Target, alpha-ribazole phosphatase: MDLVLIRHPEVAVEAGVCYGHTDVPLQSDASASAHALTPRMKALGVPVCVDGWYTSPLTRCMSLAQALAADVHIDMHVDARLTELDFGAWEGRKWDTIDRALIDAWAADIEHAAPHGGESLAQFTTRVVAWFDETCVERQSAQHVHVIAHAGVVRVLAAHLLGLARDDTLQWPLDFCAIAWFRRVRGRWLLVRWNA

Starting binder: MKEVRVKIKIGKGVKAVNASGRELLLQAFKARGNAYLQITDIKTKDIAVIPLDDGEEYYIEDLNMLISYDEKNREFIVKIFDPTYTVTRQ

All structures and changes in binding described here are computed predictions, not measurements.

## Mutant 1: N34W

Problem: Does N34W hold the target more firmly than the starting binder, our first template?

Solution: No, far less firmly, by prediction. On binder strand 4, Asn34 only grazes target Gly163. With tryptophan there is no reliable bound structure, perhaps because the large ring lacks room.

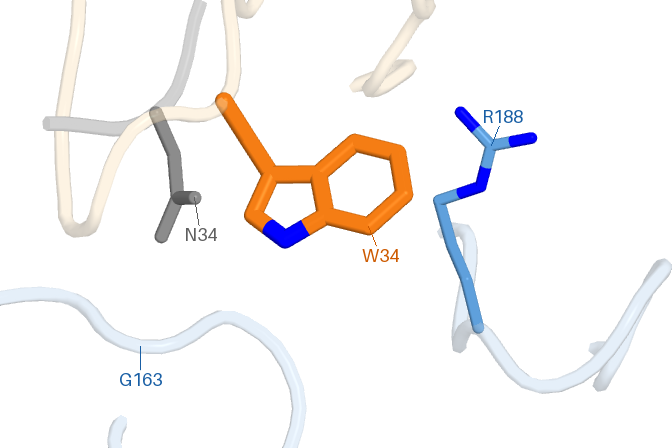
N34W near target Gly163 and Arg188, with the old side chain gray, the new one orange and target residues blue. Each close-up shows one of several predicted models, with close polar atoms joined by dashes; only those that persist from model to model count as bonds in the text.

## Mutant 2: E56L

Problem: Is there any binding benefit from E56L?

Solution: No predicted benefit or harm, so the template stays. Glu56 on binder strand 6 forms a salt bridge with target Arg188, whereas leucine makes no lasting contact. The bridge seems dispensable, possibly because binder Asp53 also pairs with that arginine.

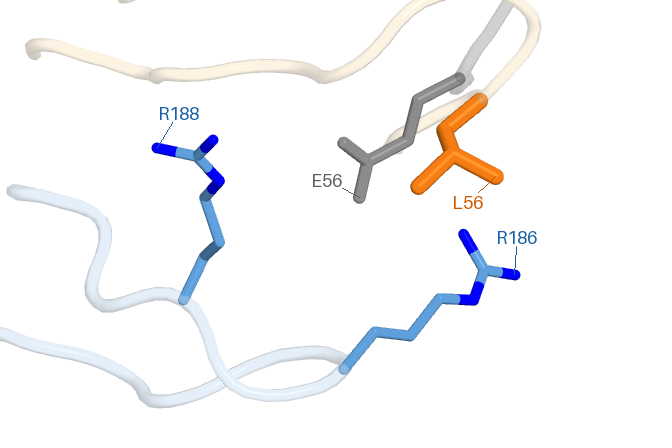
E56L with target Arg186 and Arg188.

## Mutant 3: Y36I

Problem: Is Y36I expected to increase affinity?

Solution: No; a large decrease is expected. Tyr36 on binder strand 4 hydrogen-bonds to the backbone of target Leu162 and Gly163 and rests against Leu162 and Leu164. Isoleucine has neither the hydroxyl nor the reach, which may explain why this mutant finds no convincing placement.

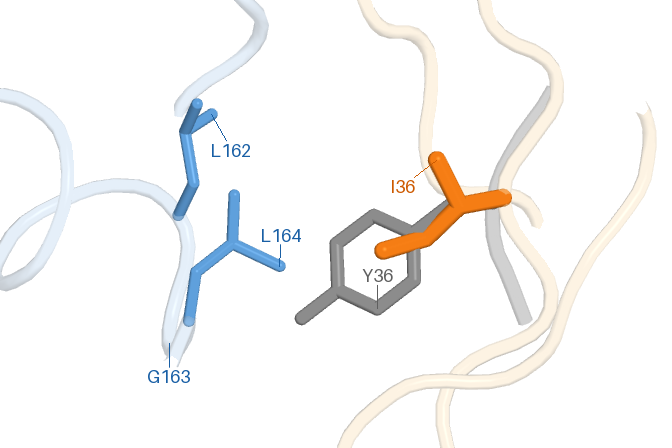
Y36I with target Leu162, Gly163 and Leu164.

## Mutant 4: D46I

Problem: Is binding worse or better with D46I?

Solution: Far better, as modelled. Asp46 on binder strand 5 lies against target Arg193 and forms a salt bridge with it. Isoleucine gives up the bridge, keeps the packing and also reaches target Ala196. Covering the alanine and the arginine's hydrocarbon stem appears to be worth more here than pairing charges. D46I joins the template.

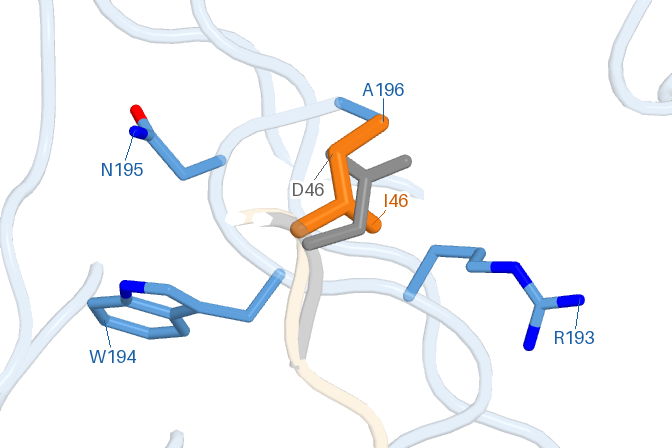
D46I with target Arg193 through Ala196.

## Mutant 5: R32F

Problem: Is R32F worth synthesizing for tighter binding?

Solution: No, it is predicted to bind worse. Arg32, in a binder loop, leans on target Ala165. Phenylalanine keeps that contact and adds target Leu164, so the contacts do not explain the decline.

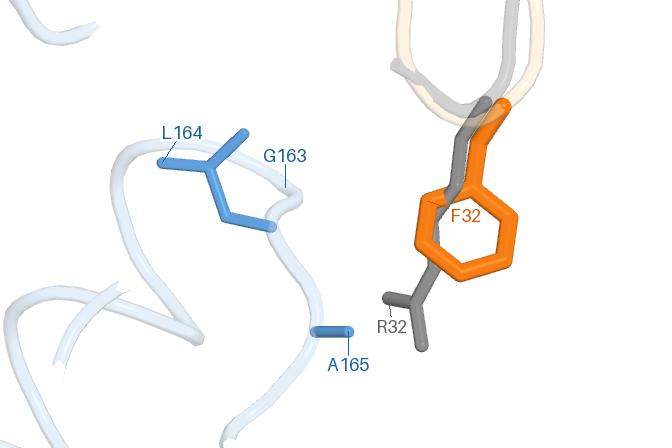
R32F with target Gly163, Leu164 and Ala165.

## Mutant 6: Y58F

Problem: Does Y58F leave the target more firmly bound than the template does?

Solution: No, computed binding is much weaker. Either ring on binder strand 6 sits against target Leu190, but with phenylalanine, binder Glu57 loses its backbone hydrogen bond to target Arg186. The tyrosine hydroxyl may help position this stretch of strand.

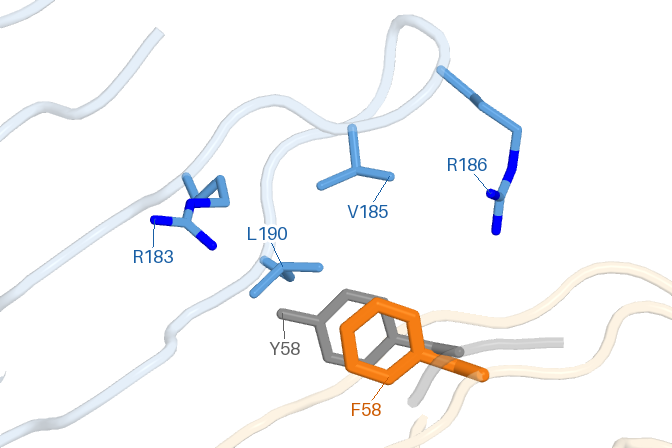
Y58F with target Val185, Arg186 and Leu190.

## Mutant 7: Q38R

Problem: Does Q38R bring any binding benefit?

Solution: None; it is a large predicted liability. Gln38 on binder strand 4 only brushes target Trp172, as does arginine, but binder Ile47 now loses its contact with that tryptophan. The longer, charged side chain may disturb nearby packing.

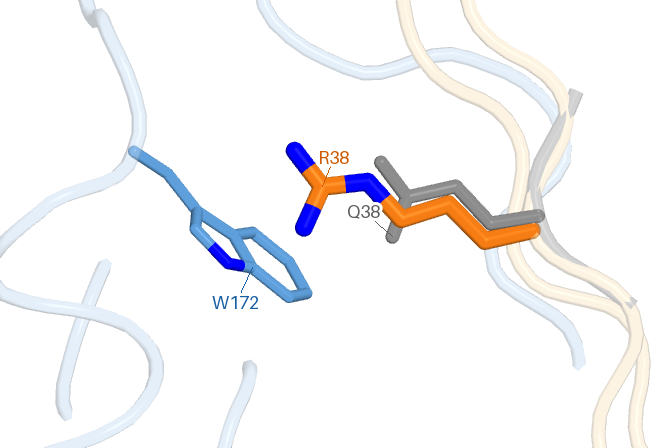
Q38R with target Trp172.

## Mutant 8: Q38F

Problem: Should we expect higher affinity from Q38F?

Solution: No; a large drop is expected. Phenylalanine packs against target Trp172, which glutamine hardly reaches. However, binder Ile47 trades Trp172 for target Pro173, and binder Tyr36 loses its hydrogen bond to target Gly163. Both replacements at position 38 suggest that bulk here displaces more useful contacts.

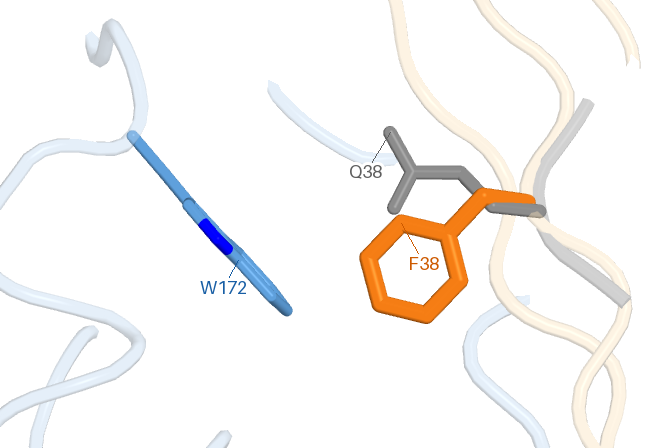
Q38F with target Trp172.

## Mutant 9: Y58D

Problem: Does Y58D make binding worse or better?

Solution: Far worse, by prediction. Aspartate scarcely reaches target Leu190, where tyrosine rests, and binder Ile50 loses its packing there too. Hydrogen bonds from binder Tyr36 to target Gly163 and from binder Glu57 to target Arg186 also disappear. Taken with Y58F, this suggests that both ring and hydroxyl matter.

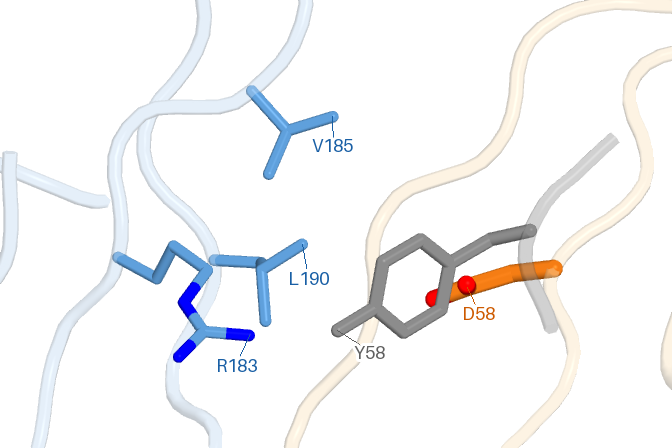
Y58D with target Arg183, Val185 and Leu190.

## Mutant 10: P51A

Problem: Is P51A worth making if the goal is tighter binding?

Solution: No, modelled binding is far worse. Pro51 on binder strand 5 fits against target Arg188 and Leu190. Alanine keeps the packing and backbone hydrogen bond with Arg188 but loses Leu190. Binder Lys45 gains contact with target Pro173, while binder Tyr36 and Glu57 lose their bonds to target Gly163 and Arg186, respectively. The binder seems to shift without the rigid ring.

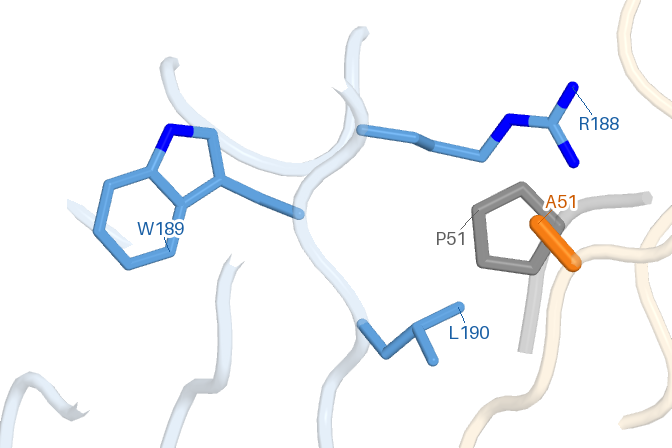
P51A with target Arg188, Trp189 and Leu190.

## Mutant 11: P51R

Problem: Is the target held more firmly with P51R?

Solution: No, far less firmly, as computed. Proline's fit against target Arg188 and Leu190 gives way to a complex too uncertain to interpret. A long, positive side chain beside that arginine plausibly brings both crowding and repulsion.

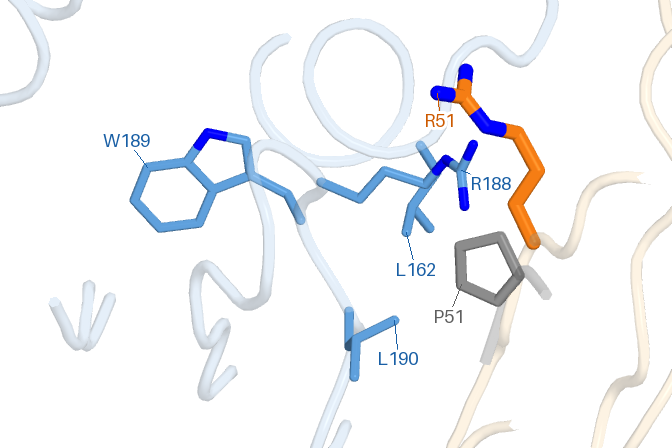
P51R with target Leu162, Arg188 and Leu190.

## Mutant 12: I47M

Problem: Does binding benefit from I47M?

Solution: Yes, a benefit is predicted. On binder strand 5, both residues pack against target Trp172 and Trp194 and share a backbone hydrogen bond with Trp194. Unchanged contacts leave the gain unexplained, though flexible, unbranched methionine may fit the aromatic rings more closely. I47M joins D46I in the template.

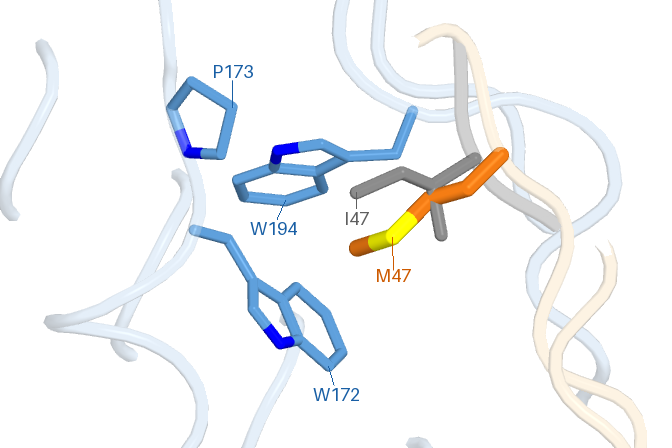
I47M with target Trp172, Pro173 and Trp194.

## Mutant 13: I60D

Problem: Is I60D expected to raise affinity?

Solution: Yes, an increase is expected. Ile60 on binder strand 6 has no persistent target contact, whereas aspartate forms a salt bridge with target Arg193. The new charge pair apparently outweighs the loss of packing between binder Glu56 and target Arg186. I60D is carried forward too.

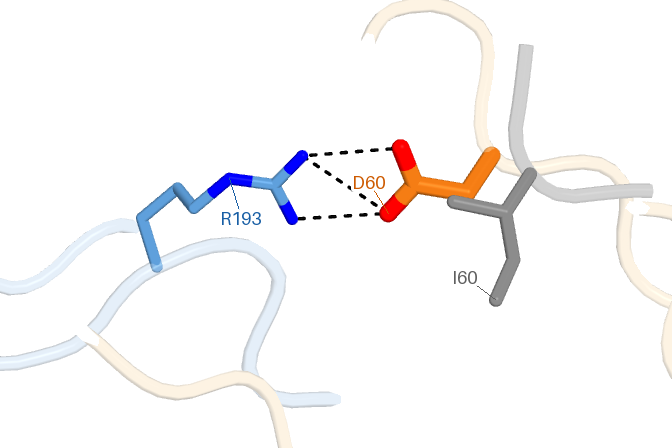
I60D with target Arg193.

## Mutant 14: V49F

Problem: Is binding worse or better with V49F?

Solution: Worse, by prediction. Val49 on binder strand 5 nestles among target Leu162, Trp172 and Leu191, pairing backbones with Leu191. Phenylalanine keeps all this and adds target Leu164, but binder Arg32 exchanges its hydrogen bond to the Leu164 backbone for packing. The site may already be well filled by valine.

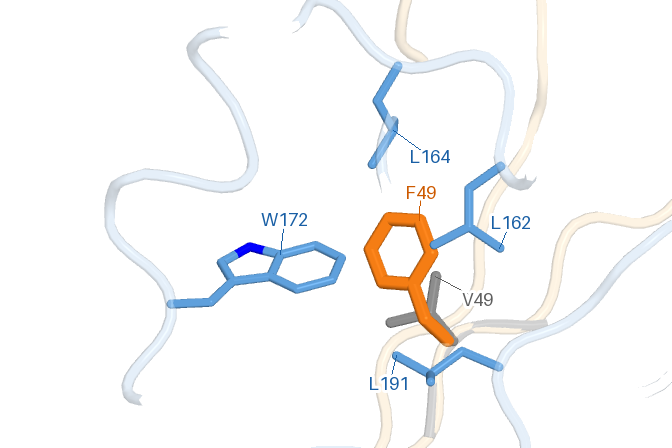
V49F with target Leu162, Leu164, Trp172 and Leu191.

## Mutant 15: Y36V

Problem: Does Y36V merit synthesis for tighter binding?

Solution: No, it is expected to bind far worse. Valine keeps neither tyrosine's hydrogen bonds to target Leu162 and Gly163 nor its packing against Leu164. Binder Arg32 also loses its bond to the Leu164 backbone. As with Y36I, a short, branched side chain seems unable to span the gap.

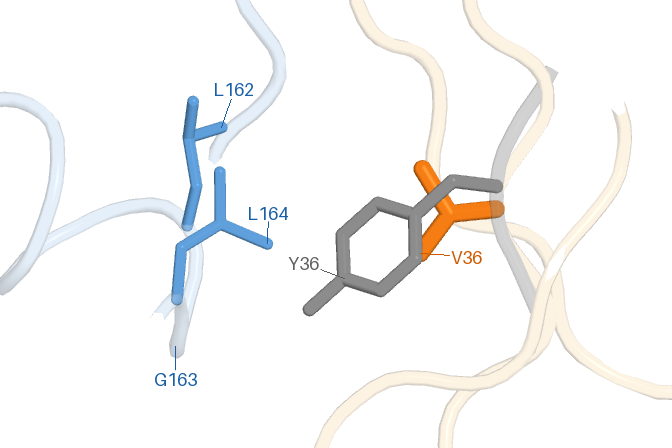
Y36V with target Leu162, Gly163 and Leu164.

## Mutant 16: D53W

Problem: Does D53W grip the target more firmly than the template does?

Solution: No, about as firmly, by prediction, and it is not kept. Asp53, in a binder loop, forms a salt bridge with target Arg188, while tryptophan lies against that arginine instead. The exchange appears roughly even.

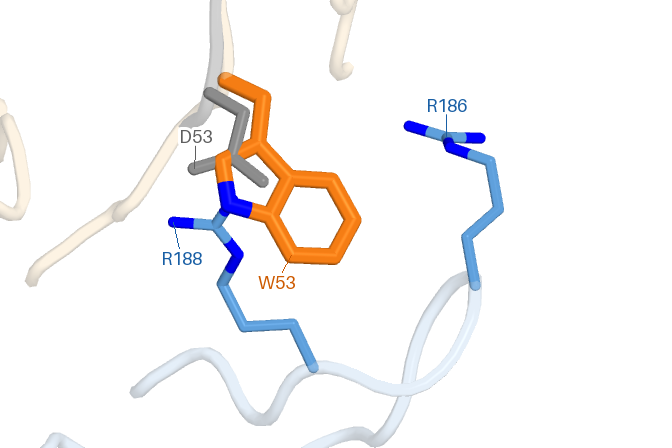
D53W with target Arg186 and Arg188.

## Mutant 17: P51F

Problem: Is anything gained in binding from P51F?

Solution: Nothing; the predicted penalty is large. Phenylalanine keeps proline's contact with target Arg188, adds a backbone hydrogen bond to it and reaches target Leu162 and Leu164. However, it leaves target Leu190, and binder Arg32 loses its hydrogen bond to Leu164. Small, charged and aromatic replacements all fare badly, suggesting that proline's particular shape matters.

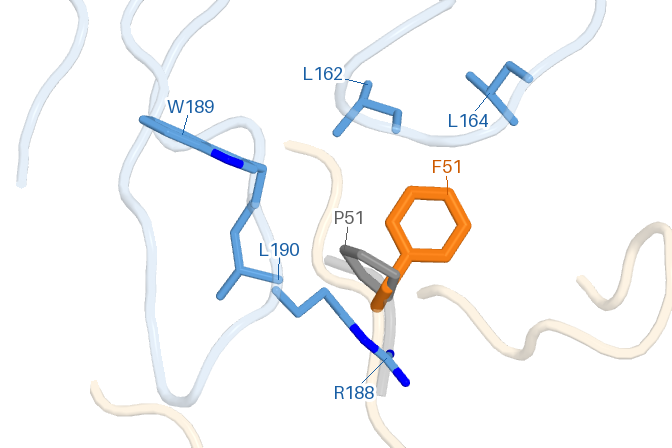
P51F with target Leu162, Leu164, Arg188 and Leu190.

## Mutant 18: I50V

Problem: Is affinity expected to rise with I50V?

Solution: No; essentially no change is expected, and the template stands. At this position on binder strand 5, both residues only skim target Leu190, so the extra carbon probably contributes little.

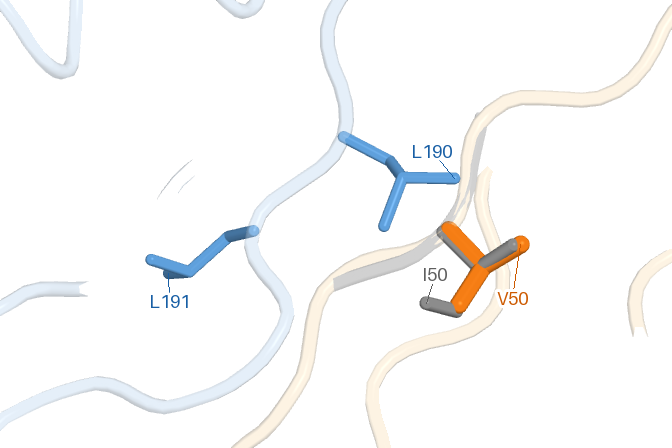
I50V with target Leu190 and Leu191.

## What the predictions favor

The best design, D46I+I47M+I60D, has a confidently modelled interface and is predicted to bind far better than the starting binder.

Its sequence: MKEVRVKIKIGKGVKAVNASGRELLLQAFKARGNAYLQITDIKTKIMAVIPLDDGEEYYDEDLNMLISYDEKNREFIVKIFDPTYTVTRQ

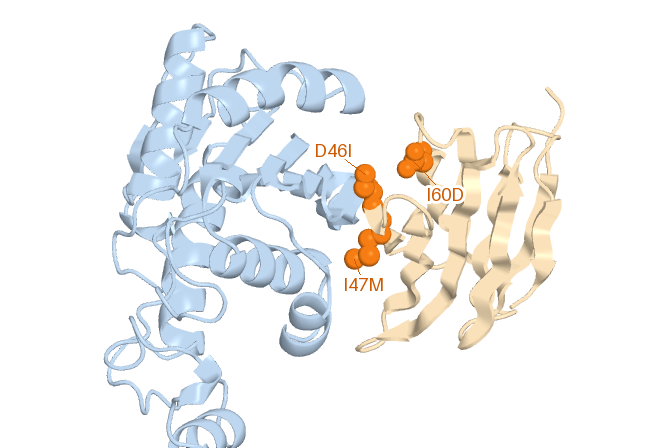
The whole final complex, with the target pale blue, the binder pale orange and the side chains changed by D46I+I47M+I60D as orange spheres.

The predictions favor a binder strand that pairs backbones with target Leu191 and Trp194 and carries well-fitted nonpolar side chains. These are isoleucine at 46 against target Arg193 and Ala196, methionine at 47 against target Trp172 and Trp194, compact valine at 49 among target Leu162, Trp172 and Leu191, and proline at 51 against target Arg188 and Leu190.

On the flanking strands, they favor binder Tyr36 for bonding to the backbone of target Leu162 and Gly163, and binder Tyr58 for covering target Leu190. Placement of charge matters: an acid facing target Arg193 helps at binder position 60, alongside Asp62, whereas 46 does better with isoleucine. Binder positions 50, 53 and 56 each tolerate the one replacement tried.

The changes to avoid are replacing binder Tyr36, Pro51 or Tyr58, adding bulk at 34, 38 or 49, and putting phenylalanine at 32. A larger side chain can touch more of this target and still lower predicted affinity.